The target is an XRE family transcriptional regulator from Pseudomonadota, or possibly one domain of it.

Target sequence: MSAASSVASVEQYKSALLALRDKNLPSSHFAMLRAQCRAPDTAITATQLAEAVGYESYHAANLQYGTLAFNLAGILGFTPQLMHRDGSLCWWTTLSVAGEGAAYEDAQQFHFVMRPELVQALREMRWA

Starting minibinder sequence: MSYFDEERERYISAVERFIERHEGEDDATLDRAYEKFVDGNEEPLDSVFSPEEVKEILSEGSRRVREYKRRRR

Structure prediction before any mutation:
């Protein structure tokens, strides 16, 4: 099972996002969702997230994006299938798929590409 | 399932092409260029891989550069 598999329906995302809001969704996490959804092709790098929200580094953006994803996954009942060698889960797959492979030679960045059901949920709720 | 294996191979292949592009440069020039190559790839690697995986991947890339320097002497 790849990171490209569907996580949730549009309606499941909407319900989970409202539940997340009721659990004190940080304004920076809301800003990350909005920034990515508004980005071209809904594709965004950790550096772009940090710039959009005001995090001090891409490391902070990766951490916070993962935390947001973890919290949403908990509400959705989603367990990522993509796992690192140490057993830790790739929580970002709750929100996104990997953009087309990084061309490390060409200094292209890794992009999170927001899942279409989440994009639709955010737009219909007017969060983005 | 093979996503990480494919991404690891992409990075290592990029290191091999880096070596090819810098063939014939002296060690100091090569080392400065390699440092920039690694620095430019920190974010992509950190976004894809766990810290332990990044350490292993970077170690393998560095090993290939050292082997190239050894062979050309």
């Amino acid at each position: 099972m790849s990171a490209a598999s569907s996580v949730a329906s549009v309606e499941q995302y909407k319900s989970a996002l409202l539940a997340l809001r009721d659990k004190n969704l940080p304004s920076s996490h809301f800003a990350m969702l909005r920034a990515q959804c508004r980005a071209p092709d809904t594709a965004i790098t950790a550096t772009q997230l940090a710039e959009a929200v005001g995090y001090e580094s891409y490391h902070a953006a990766n951490l916070q994006y993962g935390t947001l994803a973890f919290n949403l996954a908990g509400i959705l009942g989603f367990t990522p299938q993509l796992m690192h060698r140490d057993g830790s889960l790739c929580w970002w797959t709750t929100l996104s798929v990997a953009g087309e492979g990084a061309a490390y030679e060409d200094a292209q960045q890794f992009h999170f590409v927001m899942r279409p059901e989440l994009v639709q949920a955010l737009r219909e709720m007017r969060w983005a | 399932m093979s996503y990480f294996d494919e991404e690891r191979e992409r990075y290592i292949s990029a290191v091999e092409r880096f070596i090819e592009r810098h063939e014939g440069e002296d060690d100091a020039t090569l080392d400065r260029a390699y440092e920039k190559f690694v620095d430019g790839n920190e974010e992509p690697l950190d976004s894809v891989f766990s810290p332990e995986e990044v350490k292993e991947i970077l170690s393998e890339g560095s090993r290939r550069v050292r082997e190239y320097k050894r062979r050309r002497r």

All structures here are computer models of target and binder together, and every binding outcome is a prediction, not a measurement.

What does S47L do? Ser47, in the binder's second helix, has no assignable contacts because the starting design has no reliable pose. The predicted effect is negative. The leucine variant also lacks a reliable pose, so contacts cannot explain the drop.

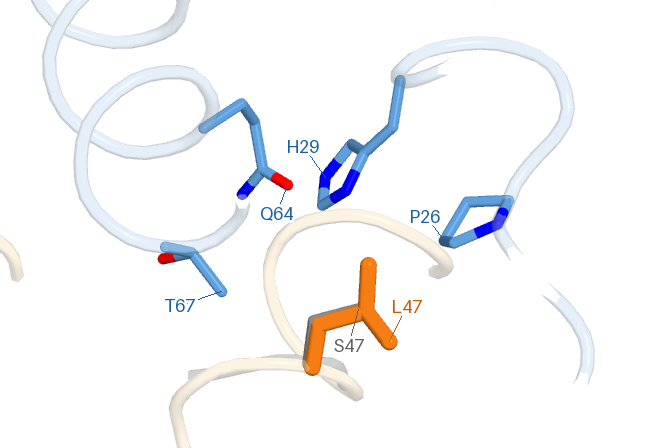
S47L near target Gln64 and Thr67, with the old binder laid onto the new pose, the old side chain gray, the new one orange and target residues blue. Here and below, any dashes link polar atoms that lie close in one sampled model; the text counts only contacts that most of the models share.

How does D46S fare? It changes the neighboring binder residue, Asp46, whose contacts are likewise unknown. Predicted affinity rises sharply, and this becomes the current lead. Ser46 only grazes target Tyr58, His59 and Asn62, so the benefit may come from removing a charge that is costly to bury.

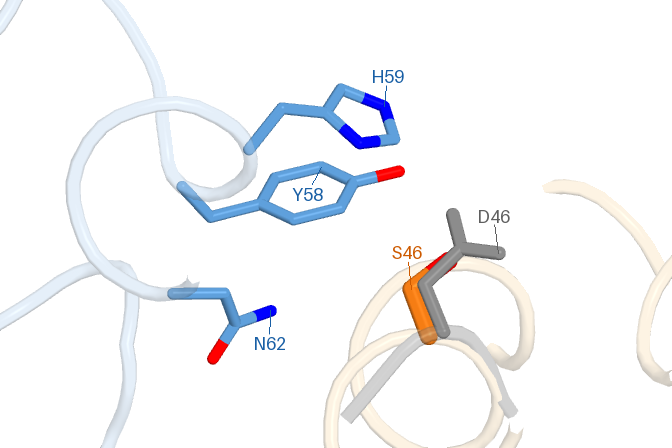
D46S with target Tyr58, His59 and Asn62.

What happens with F4V/R10Q/E43V/S47W? In the binder's first helix, Phe4 rests against target Leu82, Met83 and His84, and Arg10 hydrogen-bonds to the backbone of Gly101 and Ala102. In the second, Glu43 bonds to target Ala46 and Thr47, and Ser47 to Asn62. Predicted affinity falls steeply. No reliable pose remains; lost hydrogen bonds or tryptophan's bulk could be responsible.

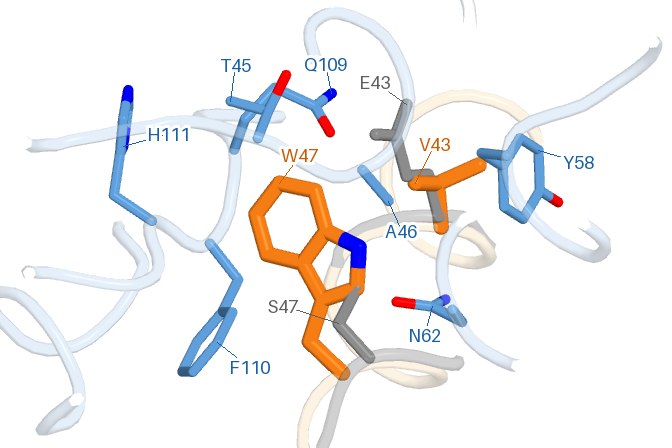
S47W and E43V near target Tyr58, Asn62 and Phe110, with the variant laid onto the earlier pose.

What does P44R change? Pro44, in the binder's second helix, lies against target Tyr104, Gln109 and Phe110. The edit is predicted to be strongly beneficial and joins the current lead. Arg44 still touches both rings and hydrogen-bonds to the target's Ala102 backbone, while binder Phe37 now meets Tyr104. Arginine probably suits this spot because its long stem can cover rings while its tip reaches a backbone carbonyl.

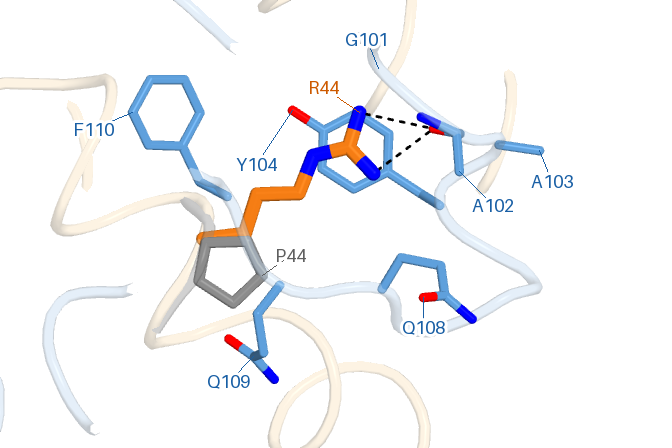
P44R with target Ala102, Tyr104 and Phe110.

How does N41V/R44M/V48Y/E52K compare? Binder Asn41 and Arg44 bond to the target backbone at Tyr104 and Ala102, respectively. Binder Val48 touches target Phe110, and Glu52 grazes Asp86. The predicted effect is strongly negative. The pose becomes uncertain, perhaps because valine and methionine cannot make those side-chain bonds, though no edit is isolated.

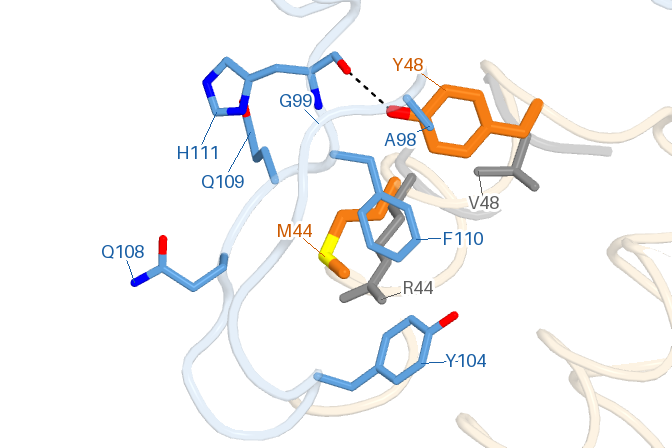
R44M and V48Y near target Tyr104 and Phe110.

What follows from R10K/Y11I/R44Y/E53D? Binder Arg10, Tyr11 and Arg44 all contact target Tyr104, while Glu53, in the third helix, bonds to target His84 and the Arg85 backbone. Predicted affinity falls a long way. The model finds no dependable pose, plausibly because the edits disturb both patches at once.

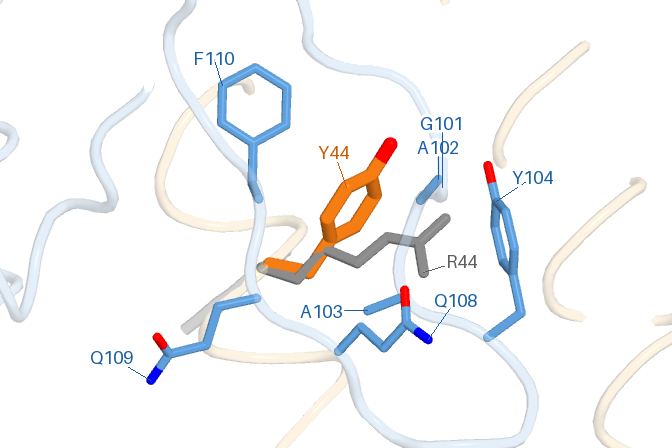
R44Y near target Ala102, Tyr104 and Phe110.

How does Y3L/E43Q fare? Binder Tyr3 leans on target Leu82, and Glu43 bonds to Ala46 and Thr47 while touching Tyr58 and Gln109. The pair is predicted to be strongly deleterious. Leu3 hardly reaches Leu82, binder Phe4 leaves target residues 82 to 84, and Gln43 loses glutamate's bonds. Either edit could be the cause.

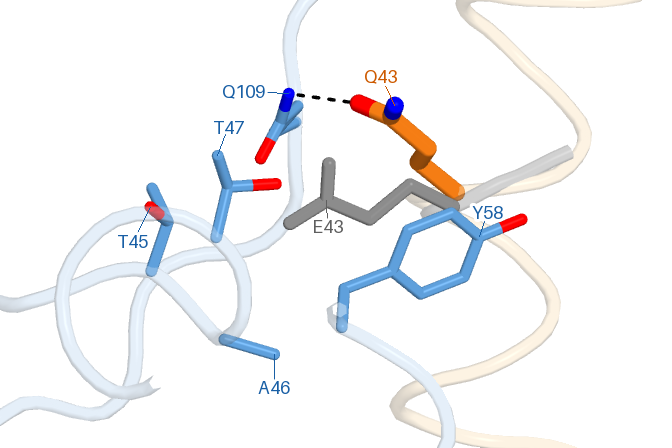
E43Q with target Ala46, Thr47, Tyr58 and Gln109.

What does E43Q do alone? Binder Glu43 again starts out bonded to target Ala46 and Thr47. The edit is predicted to be neutral and is not kept. Gln43 bonds to the target's Phe110 backbone instead, which may compensate. The previous trial's loss therefore probably arose from Y3L, alone or in combination.

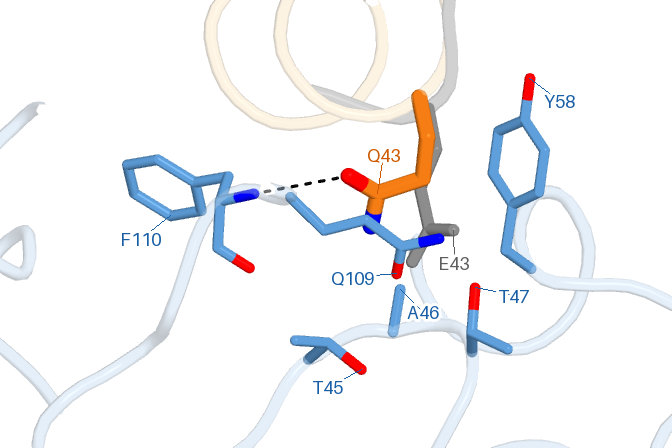
E43Q with target Thr47, Tyr58, Gln109 and Phe110.

What happens with Y11F/I12Y/E42D/S50T? Binder Tyr11 touches target Tyr104, Ile12 has no lasting contact, Glu42 grazes Tyr58, and Ser50, in a loop, bonds to Asp86. Predicted affinity rises, and all four edits enter the current lead. Phe11 stays against target Tyr104, Tyr12 makes no lasting contact, Asp42 hydrogen-bonds to Tyr58, and Thr50 rests on His84. The shorter acid and threonine's methyl may fit better, but neither is tested alone.

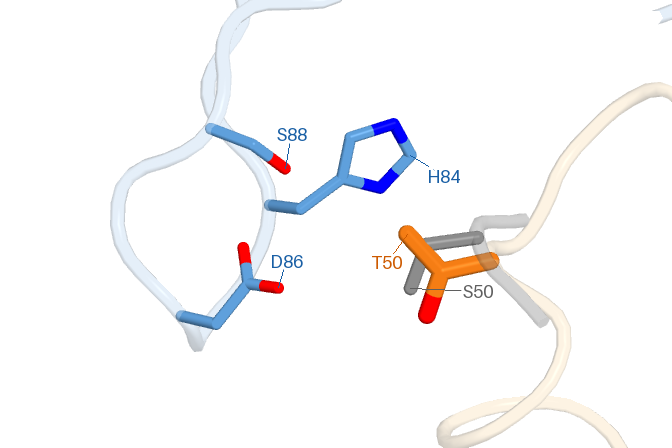
S50T with target His84, Asp86 and Ser88.

What does R8K change? Arg8, in the binder's first helix, lies against target Arg85 despite their like charges. The predicted effect is negative. Lys8 makes no lasting contact. Arginines can stack their flat tips, so that contact may have outweighed the repulsion.

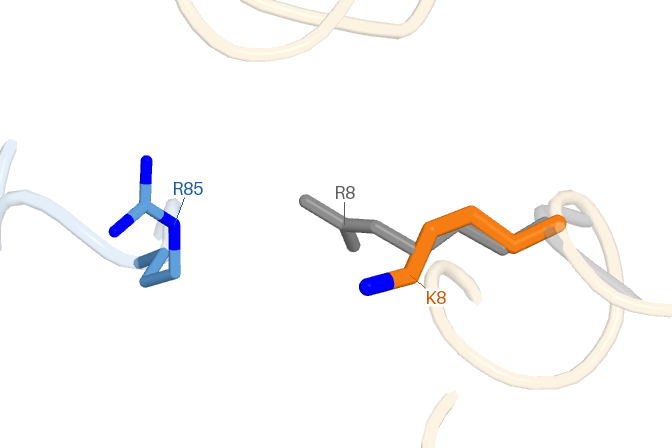
R8K with target Arg85.

How does F4L/E43Q compare? Binder Phe4 touches target Leu82, Met83, His84 and Cys90, and Glu43 bonds to Ala46 and Thr47. The pair is predicted to be beneficial and is carried forward. Leu4 keeps Leu82 and His84, while Gln43 bonds to the target's Phe110 backbone. E43Q was neutral on an earlier design, hinting that leucine fits better, although fewer contacts do not explain a gain.

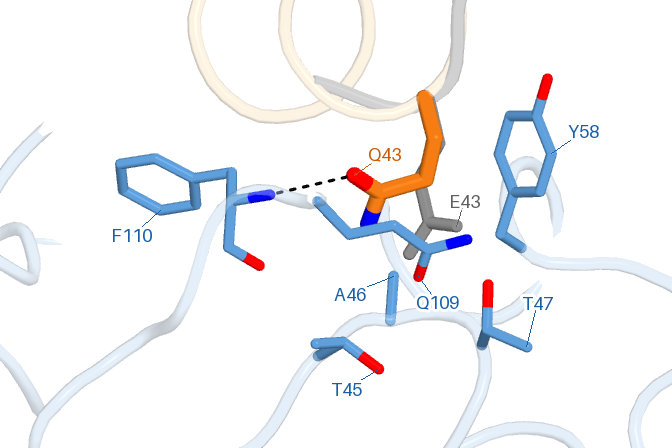
E43Q with target Tyr58, Gln109 and Phe110.

What follows from N41H? Asn41, in the binder's second helix, touches target Tyr104 and bonds to its backbone. Predicted affinity falls. His41 has no lasting contact, and binder Glu7, Arg10 and Phe11 lose interactions with Tyr104. The compact amide probably helps seat that tyrosine in a way the bulkier ring cannot.

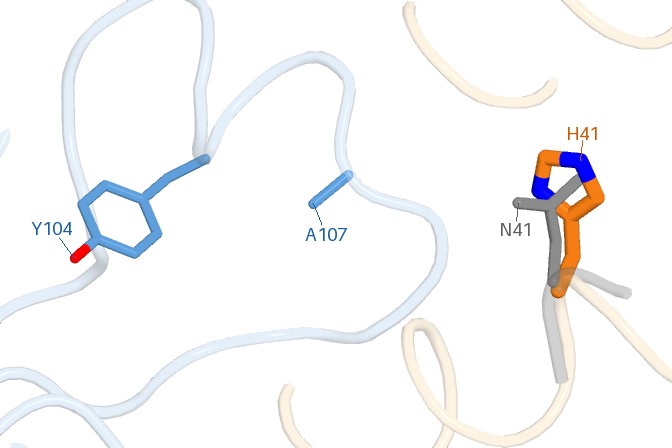
N41H with target Tyr104 and Ala107.

What happens with L4N/F11W/R17L/Q43A? Binder Leu4 touches target Leu82 and His84, Phe11 meets Tyr104, Arg17 forms a salt bridge with Glu105, and Gln43 bonds to the Phe110 backbone. The predicted effect is strongly negative. Asn4 loses His84 but gains a backbone bond to Met83, and Trp11 still touches Tyr104. Leu17 cannot form the salt bridge, nor Ala43 the side-chain bond, and these losses may add up.

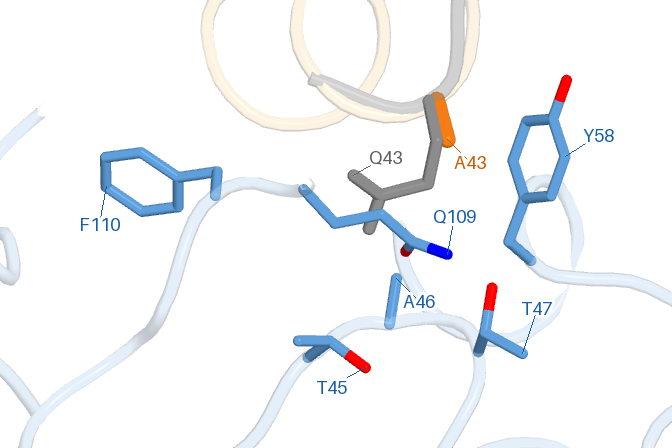
Q43A with target Tyr58, Gln109 and Phe110.

What does D5E do? Asp5, in the binder's first helix, has no lasting target contact. Predicted affinity is essentially unchanged, and the current lead stays. Glu5 also stays clear of the target with the same charge, so it probably matters little.

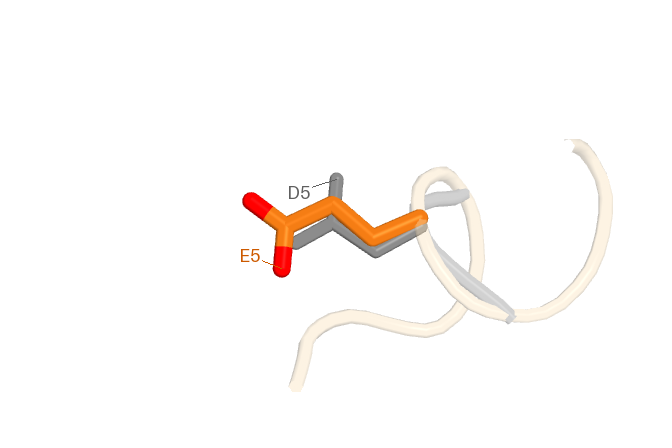
D5E, with no target residue close enough to draw.

How does F11Y/R17K/F37E/G40A fare? Binder Phe11 and Phe37 contact target Tyr104, Arg17 pairs with Glu105, and Gly40 grazes Ala107. The set is predicted to be deleterious. Tyr11, Lys17 and Ala40 preserve their contacts, but Glu37 leaves Tyr104 and sits near Glu105. Binder Arg21 loses its bridge to Glu105, and Asn41 its bond to Tyr104. Trading a ring for an acid near another acid is a plausible cause, though not isolated.

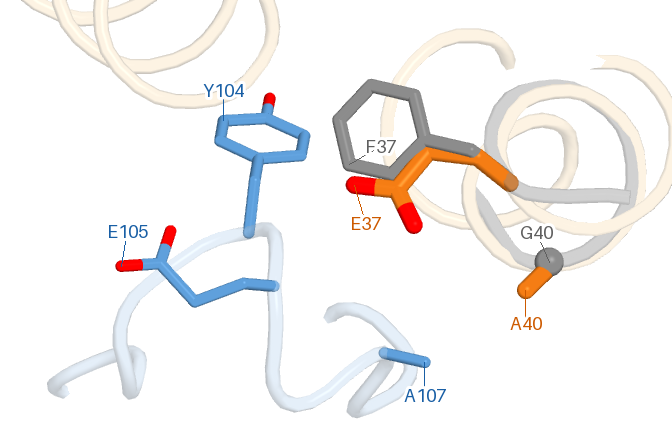
F37E and G40A with target Tyr104, Glu105 and Ala107.

What follows from Y3S/R8P/R10L/F49Q? Binder Tyr3 touches target Leu82 and Ala98, Arg8 meets Arg85, Arg10 contacts Tyr104, and Phe49 grazes His84. Predicted affinity falls sharply. Leu10 and Gln49 retain their contacts, but Ser3 scarcely reaches Leu82 and Pro8 loses Arg85. The missing ring and a proline within the first helix could both contribute.

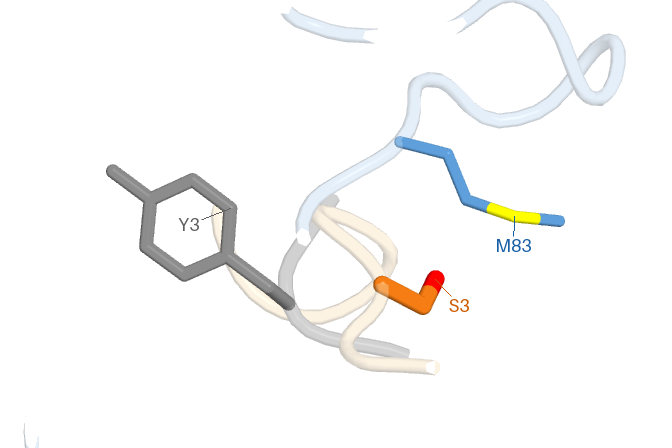
Y3S near target Met83, with the old binder laid onto the new pose.

The best design overall carries F4L/Y11F/I12Y/E42D/E43Q/P44R/D46S/S50T, with a confidently modeled interface and far higher predicted affinity than the start.

Final sequence: MSYLDEERERFYSAVERFIERHEGEDDATLDRAYEKFVDGNDQRLSSVFTPEEVKEILSEGSRRVREYKRRRR

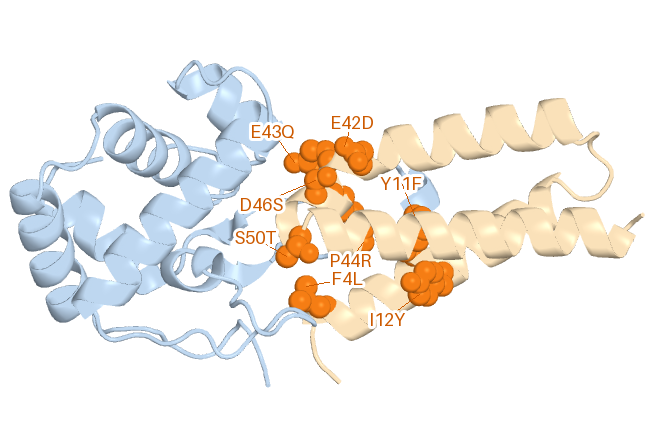
The whole final complex, with the target pale blue, the binder pale orange and side chains that differ from the start as orange spheres.

The predictions favor a binder that surrounds target Tyr104 with nonpolar surface from Phe11, Ala14, Phe37 and Leu45, while Asn41 and Arg44 bond to the target backbone there. Binder Arg17 and Arg21 supply positive charge for target Glu105, and Val48 meets Phe110. Near target Tyr58 and Asn62, they favor small polar residues: Asp42, Ser47 and especially serine over aspartate at 46. Binder position 43 accepts glutamine or glutamate. Along the target loop from Leu82 to Arg85, they favor Tyr3, Leu4 and Arg8, with Thr50 and Glu53 against His84.

Single edits argue against lysine at binder position 8, histidine at 41, proline at 44, aspartate at 46 and, on the unposed starting design, leucine at 47. Combined edits suggest, less firmly, avoiding a smaller residue at 3, an acid at 37 and the loss of positive charge at 17.